The starting design is a 117-residue nanobody against a bacterial ABM domain-containing protein. Its CDR2 lies along a helical stretch of the target, while CDR3 reaches between the target's helices and strands. The structures and changes in binding described here all come from computation, not from laboratory measurement.

Target sequence: MNLPHQPGAYGAQFPDHGRSAADHDKDLPTAVVVAAYYRVHPEDRQSFVDAVIPDVLAARKMPGCIYYAFAADLTDANLFHLVEGWADEAAYERHEQAPSFLAALAHVVKHVRILDRQGIRYEVARQIIDDPRSKVAPA

Starting nanobody: QLQLVESGGGLVQAGGSMRLSCAASGSISKYFMGWHRQAPGKQRELVAAIIREVITYDDSVKGRFTISRDNTKNTVYLQMNSLKVEDTAVYYCARGDLTPVRWNFYWGQGTQVTVSS

The two are predicted to dock like this:
Amino acid sequence: MNLPHQPGAYGAQFPDHGRSAADHDKDLPTAVVVAAYYRVHPEDRQSFVDAVIPDVLAARKMPGCIYYAFAADLTDANLFHLVEGWADEAAYERHEQAPSFLAALAHVVKHVRILDRQGIRYEVARQIIDDPRSKVAPA
Amino acid sequence: QLQLVESGGGLVQAGGSMRLSCAASGSISKYFMGWHRQAPGKQRELVAAIIREVITYDDSVKGRFTISRDNTKNTVYLQMNSLKVEDTAVYYCARGDLTPVRWNFYWGQGTQVTVSS
């Protein structure tokens, strides 16, 4: 029996939200992770959201993008967290130079008061993947 | 230490033109380069910026001002046409080191532009 059985028995019904659209199902190793936060002035919140959504959508389509998402902090609606995962340094650098990222950056500088921010880049030494769409056992 | 030196400001009649220059002591080719202005009693505001091929303008200057750069001379320009009295301000050149992990601006000392009626 080589066909999946009834829907809902395993991860076949999981939505694929938040994952990169490009070749993500290859389970490429992540080499670079960026975690950053941006606290914005309350009056500029919507401008920030409007500026970054196109970049998020474009970044998810770029070769080598493992994960790219902005999220609002549950305890502060004006605090936004960014997490990026890239397959290698070159993929990360291509995004930093991409027109979609630069357009978002220009819009943020023009319209958004950033009250606080920090960003940290991590070089990944090892990763373990727990993906219900895959039966790969942890190392 | 990065230095930014603005030049080209002065007095001009309304409807006239003026070109500002910003000479940088280091590379500008991969950075946010912007012109900001500050009128008396107002906050500093972005007028125009260039990041690689991406260019943006404040709505109040769109169609009248043009930002450009010469990467070989590490110089950014602001061509200002059809000047209005409300364009009167100190104009600042800025380089932005803006990445997901860095958010720093470096500023020149500014050049005064005064538009008389």
């Amino acid at each position: 029996m080589n066909l999946p059985h009834q829907p809902g028995a395993y991860g076949a019904q999981f939505p694929d939200h938040g994952r990169s659209a490009a070749d993500h199902d290859k389970d490429l190793p992540t080499a670079v992770v960026v975690a950053a936060y941006y606290r914005v002035h309350p009056e500029d919140r919507q401008s920030f959201v409007d500026a970054v959504i196109p970049d998020v959508l474009a970044a998810r389509k770029m070769p080598g993008c493992i994960y790219y998402a902005f999220a609002a902090d549950l305890t502060d609606a004006n605090l936004f967290h960014l997490v990026e995962g890239w397959a290698d340094e070159a993929a990360y650098e291509r995004h930093e130079q991409a027109p979609s990222f630069l357009a978002a950056l220009a819009h943020v500088v023009k319209h958004v008061r950033i009250l606080d921010r920090q960003g940290i880049r991590y070089e990944v030494a090892r990763q373990i993947i727990d993906d219900p769409r895959s039966k790969v056992a942890p190392a | 230490q990065l230095q930014l030196v603005e030049s080209g400001g002065g007095l001009v009649q309304a409807g006239g033109s003026m070109r500002l220059s910003c000479a940088a002591s280091g590379s500008i080719s991969k950075y946010f380069m912007g012109w900001h202005r500050q009128a008396p009693g107002k906050q500093r505001e972005l007028v125009a910026a260039i990041i690689r091929e991406v260019i943006t303008y404040d709505d109040s200057v769109k169609g009248r001002f043009t930002i450009s750069r010469d990467n070989t001379k590490n110089t950014v320009y602001l061509q200002m046409n059809s000047l209005k009295v409300e364009d009167t301000a100190v104009y600042y050149c800025a380089r932005g080191d803006l990445t997901p992990v860095r958010w720093n601006f470096y500023w020149g000392q500014g050049t005064q532009v005064t538009v008389s009626s």

Numbering runs sequentially along each chain, not by an antibody scheme. In CDR2, I51, R52 and V54 gather around target L102. In CDR3, P100 and V101 reach the strands, and W103 rests among target residues including L105, V109 and I114. Framework D59 forms a salt bridge with target K110. Each variant is compared with its parent, the best design so far.

What happens with R52L + L98W + T99D, spanning CDR2 and CDR3? Predicted binding is greatly reduced, and the parent stays. The nanobody cannot be placed reliably, so contacts offer no explanation. One possibility is that the new aspartate repels target E96, which the threonine touches.

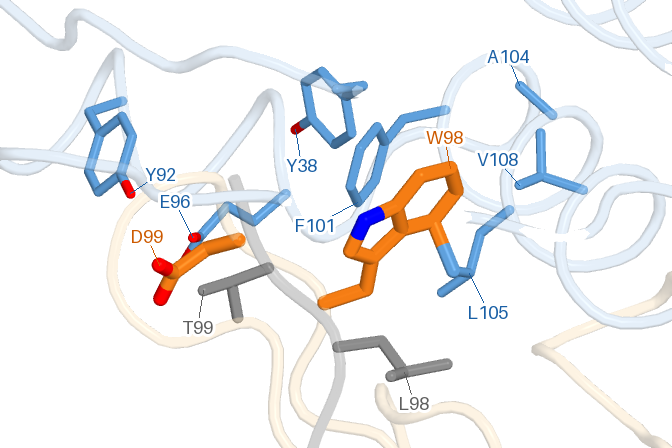
L98W + T99D, with old side chains in gray, new ones in orange, and target residues including E96, F101 and L105 in blue. The close-ups each come from a single predicted structure, whose polar contacts are dashed; only those that persist from model to model count as bonds in the text.

How does P100H fare in CDR3? It is predicted to bind more tightly and becomes the parent. Proline touches target E84, E96 and F101. Histidine keeps F101 and a backbone hydrogen bond to target R117, reaches F70 and L82, and hydrogen-bonds to Y38 and Y68. A ring with polar nitrogens plausibly suits this tyrosine-lined pocket.

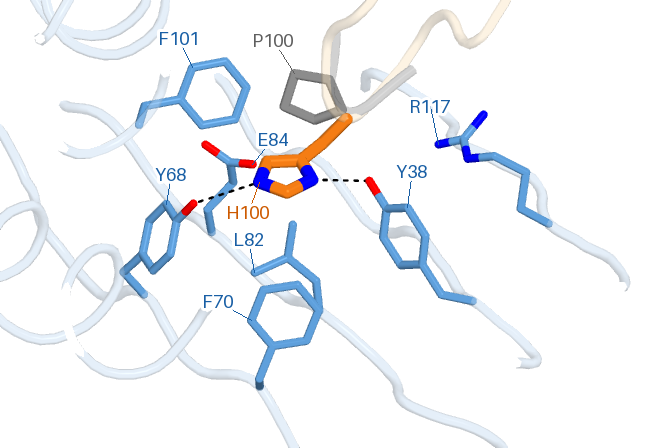
P100H among target Y38, Y68, F70, L82 and F101.

What about H100I + V101D in the same loop? The pair is predicted to bind worse and is dropped. Isoleucine gains a backbone hydrogen bond with target G119 but loses the bonds to both tyrosines, while aspartate gives up valine's packing against target V34 and R121. Either loss could be responsible.

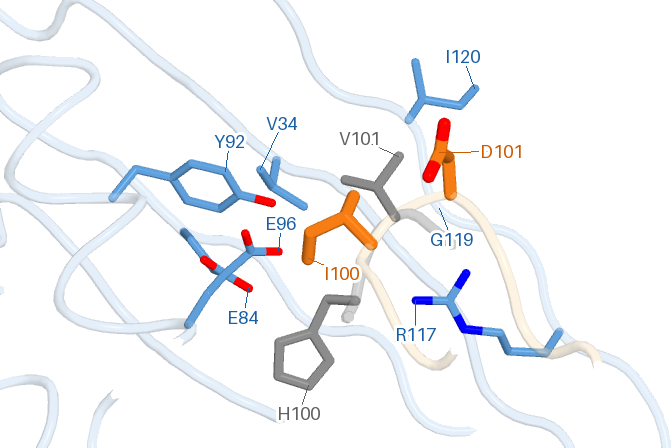
H100I + V101D near target V34, Y92, R117 and G119.

Does T56I + F105W, in CDR2 and CDR3, make a difference? Predicted binding is improved, and both mutations carry forward. Threonine only grazes target A106 and K110, whereas isoleucine packs against both. Tryptophan makes less contact with target V109 than phenylalanine does, and binder K30 and F32 gain helix contacts. Added nonpolar packing at position 56 is a reasonable explanation, though neither mutation is tested alone.

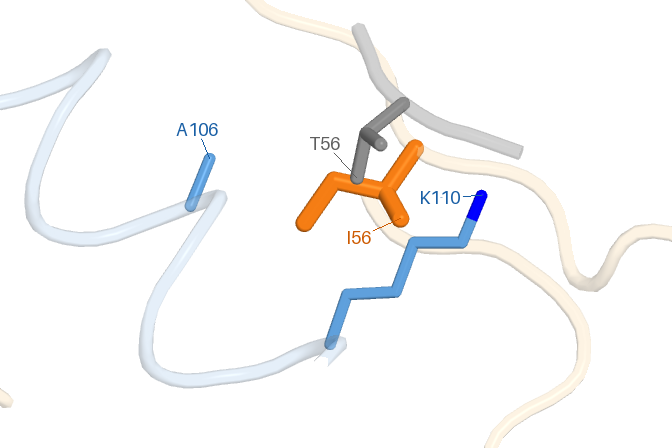
T56I beside target A106 and K110.

What follows from I51L + I56L + T99A? This variant is predicted to bind much more weakly and is set aside. Both CDR2 leucines keep the isoleucines' partners, but alanine in CDR3 loses threonine's packing against target E96. Binder K30 also leaves target Q97, and binder F32 leaves target L105. Several small losses of fit may add up.

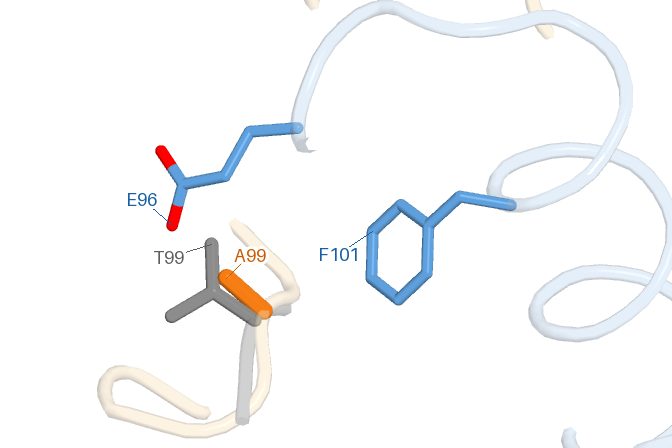
T99A beside target E96 and F101.

And H100L on its own? It is predicted to be strongly deleterious, so histidine stays. Leucine still touches target L82 and F101, but it loses the hydrogen bonds to Y38 and Y68 and lies against charged E84. Hydrophobicity alone does not appear to satisfy this pocket.

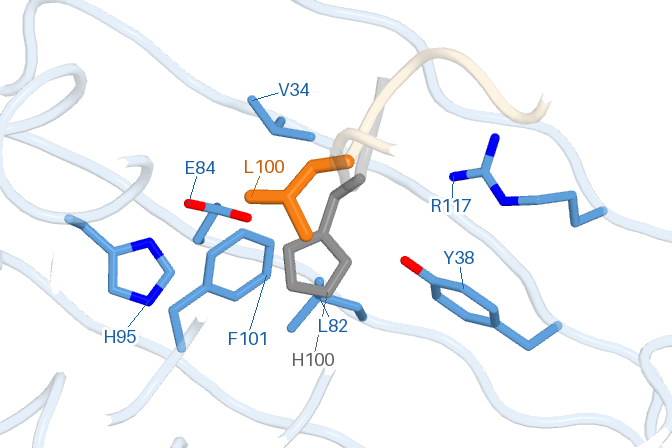
H100L among target Y38, L82, E84 and F101.

Where does R52G + T99S + H100P lead? It is predicted to stabilize the complex and becomes the parent. Glycine in CDR2 gives up most of arginine's contact with target L102, while serine hydrogen-bonds to target E96, which threonine simply rests against. Proline loses the tyrosine bonds, but neighbouring V101 gains target G119 and I120. Since histidine outperforms proline earlier, the gain may come from the other mutations or from how the three work together.

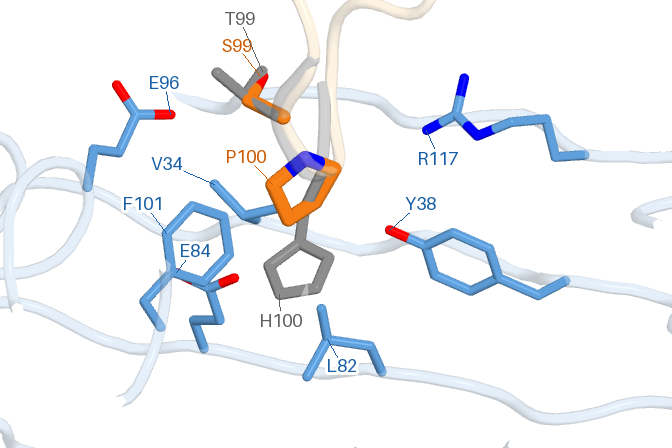
H100P + T99S near target L82, E96, F101 and R117.

What if I56T + W105F now restores two starting residues? Predicted binding is reduced, and the parent stands. Phenylalanine touches target V109 as tryptophan does, but threonine scarcely reaches target A106 and K110, and binder D59 loses its salt bridge. This again suggests a role for I56, without isolating it.

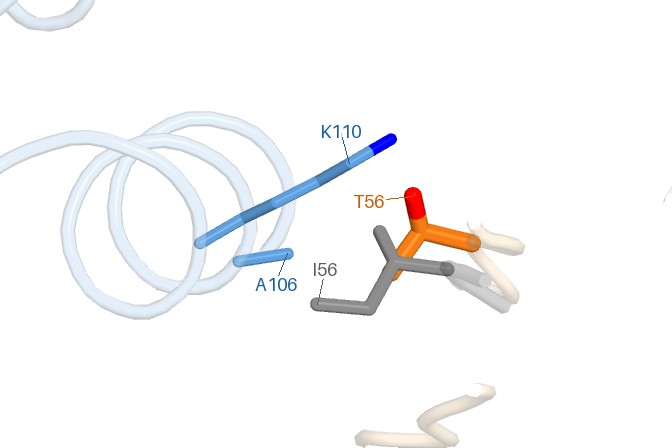
I56T beside target A106 and K110.

How does CDR1 respond to F32W? The variant is predicted to bind more weakly, so phenylalanine remains. The larger ring keeps target A106 and trades V109 for L105. Elsewhere, binder K30, V54 and S99 lose interactions with target Q97, L102 and E96 respectively, suggesting that the extra bulk shifts the interface.

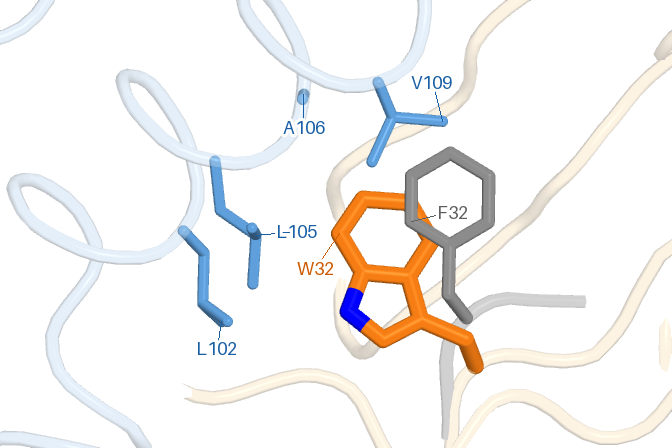
F32W near target L105, A106 and V109.

What do two leucines, I51L + P100L, bring? They are predicted to destabilize the complex substantially, and neither is kept. Position 51 still touches target L102. At position 100, leucine leaves target L82 for E84 and H95, and its backbone hydrogen bond moves from R117 to E96. Binder S99 loses its own bond to that glutamate, so the loop may sit less favorably.

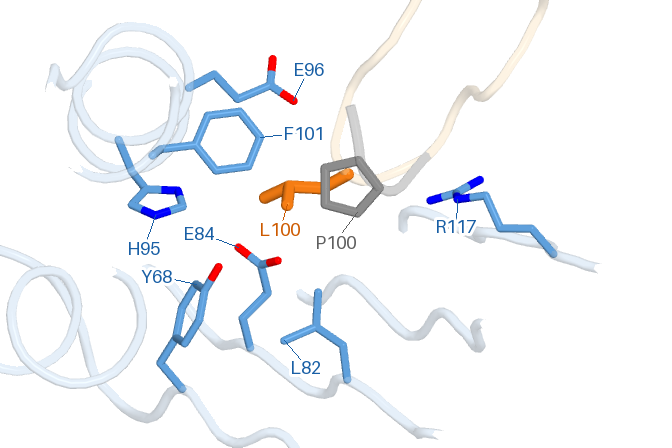
P100L among target L82, E84, H95, E96 and R117.

What does a positive charge do, in P100R? It is predicted to bind far worse, and proline stays. Arginine forms a salt bridge with target E84 and hydrogen-bonds to H95 and the backbone of Y92, but it leaves L82, and binder V101 loses target V34. The cost of burying a long, charged side chain may outweigh the new bonds.

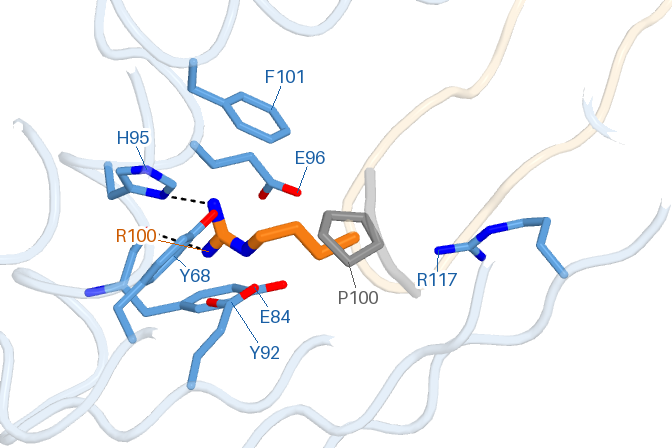
P100R among target E84, Y92, H95 and E96.

How about F32L + I51L + L98F, one mutation in each CDR? Predicted binding is sharply reduced, leaving the parent in place. L32 loses phenylalanine's hold on target A106 and V109, L51 keeps target L102, and F98 reaches target V109 as well as L105. The lost CDR1 packing is a plausible cause, although the other mutations may contribute.

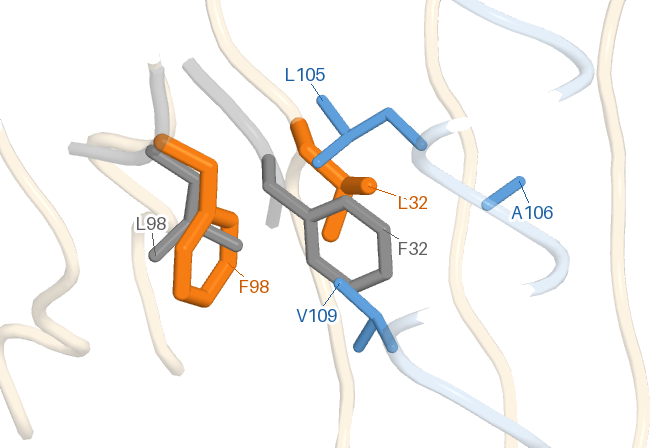
L98F + F32L near target L105, A106 and V109.

What comes of P100V? It is predicted to be deleterious and is not carried forward. Valine preserves proline's interactions with target L82, F101 and R117 and adds V34, so the contacts do not explain the result. Proline's rigidity may help shape the loop.

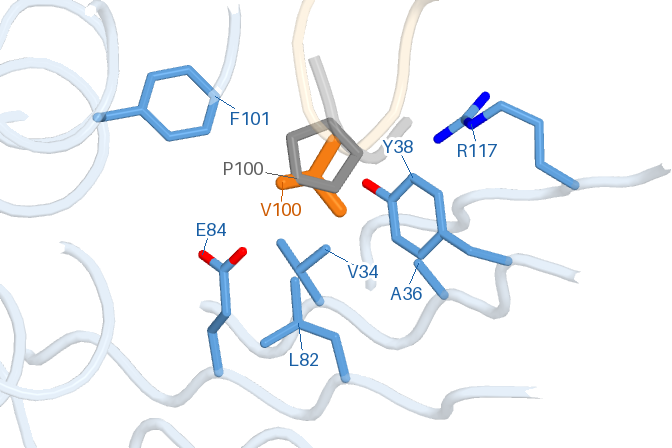
P100V among target V34, L82, F101 and R117.

And an aromatic ring there, with P100Y? This variant is predicted to bind much more weakly, so proline again remains. Like histidine, tyrosine reaches target Y38 and F70, and it also hydrogen-bonds to target D55. However, the backbone bond to target R117 disappears, and binder V101 loses target R121. The longer side chain may push the loop away from that strand.

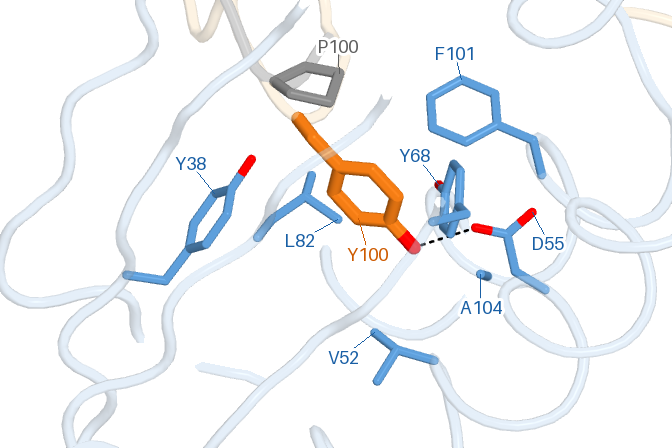
P100Y among target Y38, D55, L82 and F101.

What is the effect of S99F + W103Q in CDR3? The pair is predicted to be highly deleterious and is discarded. No dependable binding arrangement emerges, so the new contacts are unknown. Phenylalanine cannot make serine's hydrogen bond to target E96, and glutamine lacks the broad ring that covers target L105, V109 and I114. Either could matter.

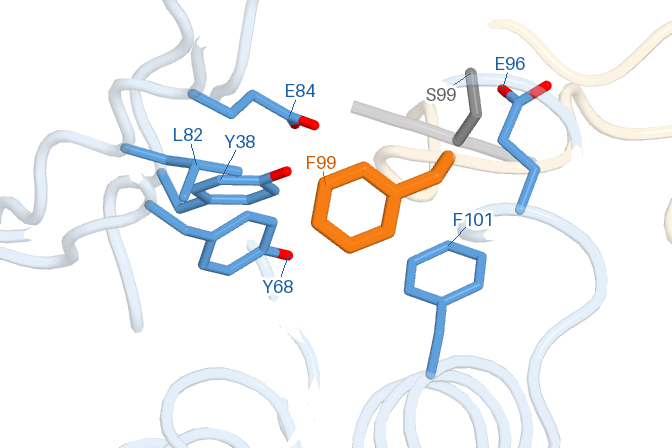
S99F near target Y38, E84, E96 and F101.

The best design overall carries R52G + T56I + T99S + F105W, with position 100 back at proline. It is predicted to bind much more tightly than the starting nanobody, and its interface is modelled with confidence.

Final nanobody: QLQLVESGGGLVQAGGSMRLSCAASGSISKYFMGWHRQAPGKQRELVAAIIGEVIIYDDSVKGRFTISRDNTKNTVYLQMNSLKVEDTAVYYCARGDLSPVRWNWYWGQGTQVTVSS

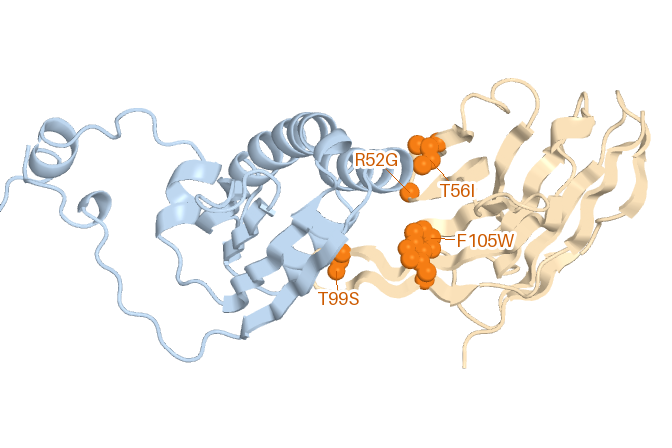
The whole final complex, with the target in pale blue, the binder in pale orange and side chains that differ from the start as orange spheres.

Against this target, the predictions favor nonpolar coverage of the helical surface from L102 to K110. The binder supplies it with phenylalanine at 32, aliphatic side chains at 51, 54, 56 and 98, and tryptophans at 103 and 105, while D59 pairs with target K110. Toward the strands, they favor a small hydrogen-bonding residue at 99 facing target E96, and valine at 101. Glycine is accommodated at 52. Most of these preferences rest on contacts or combined mutations.

The most direct evidence concerns binder position 100, where the predictions favor proline or, in the starting loop, histidine, each keeping the backbone bond to target R117. They argue against leucine, valine, arginine and tyrosine there, and against tryptophan at 32, even when those side chains make new contacts.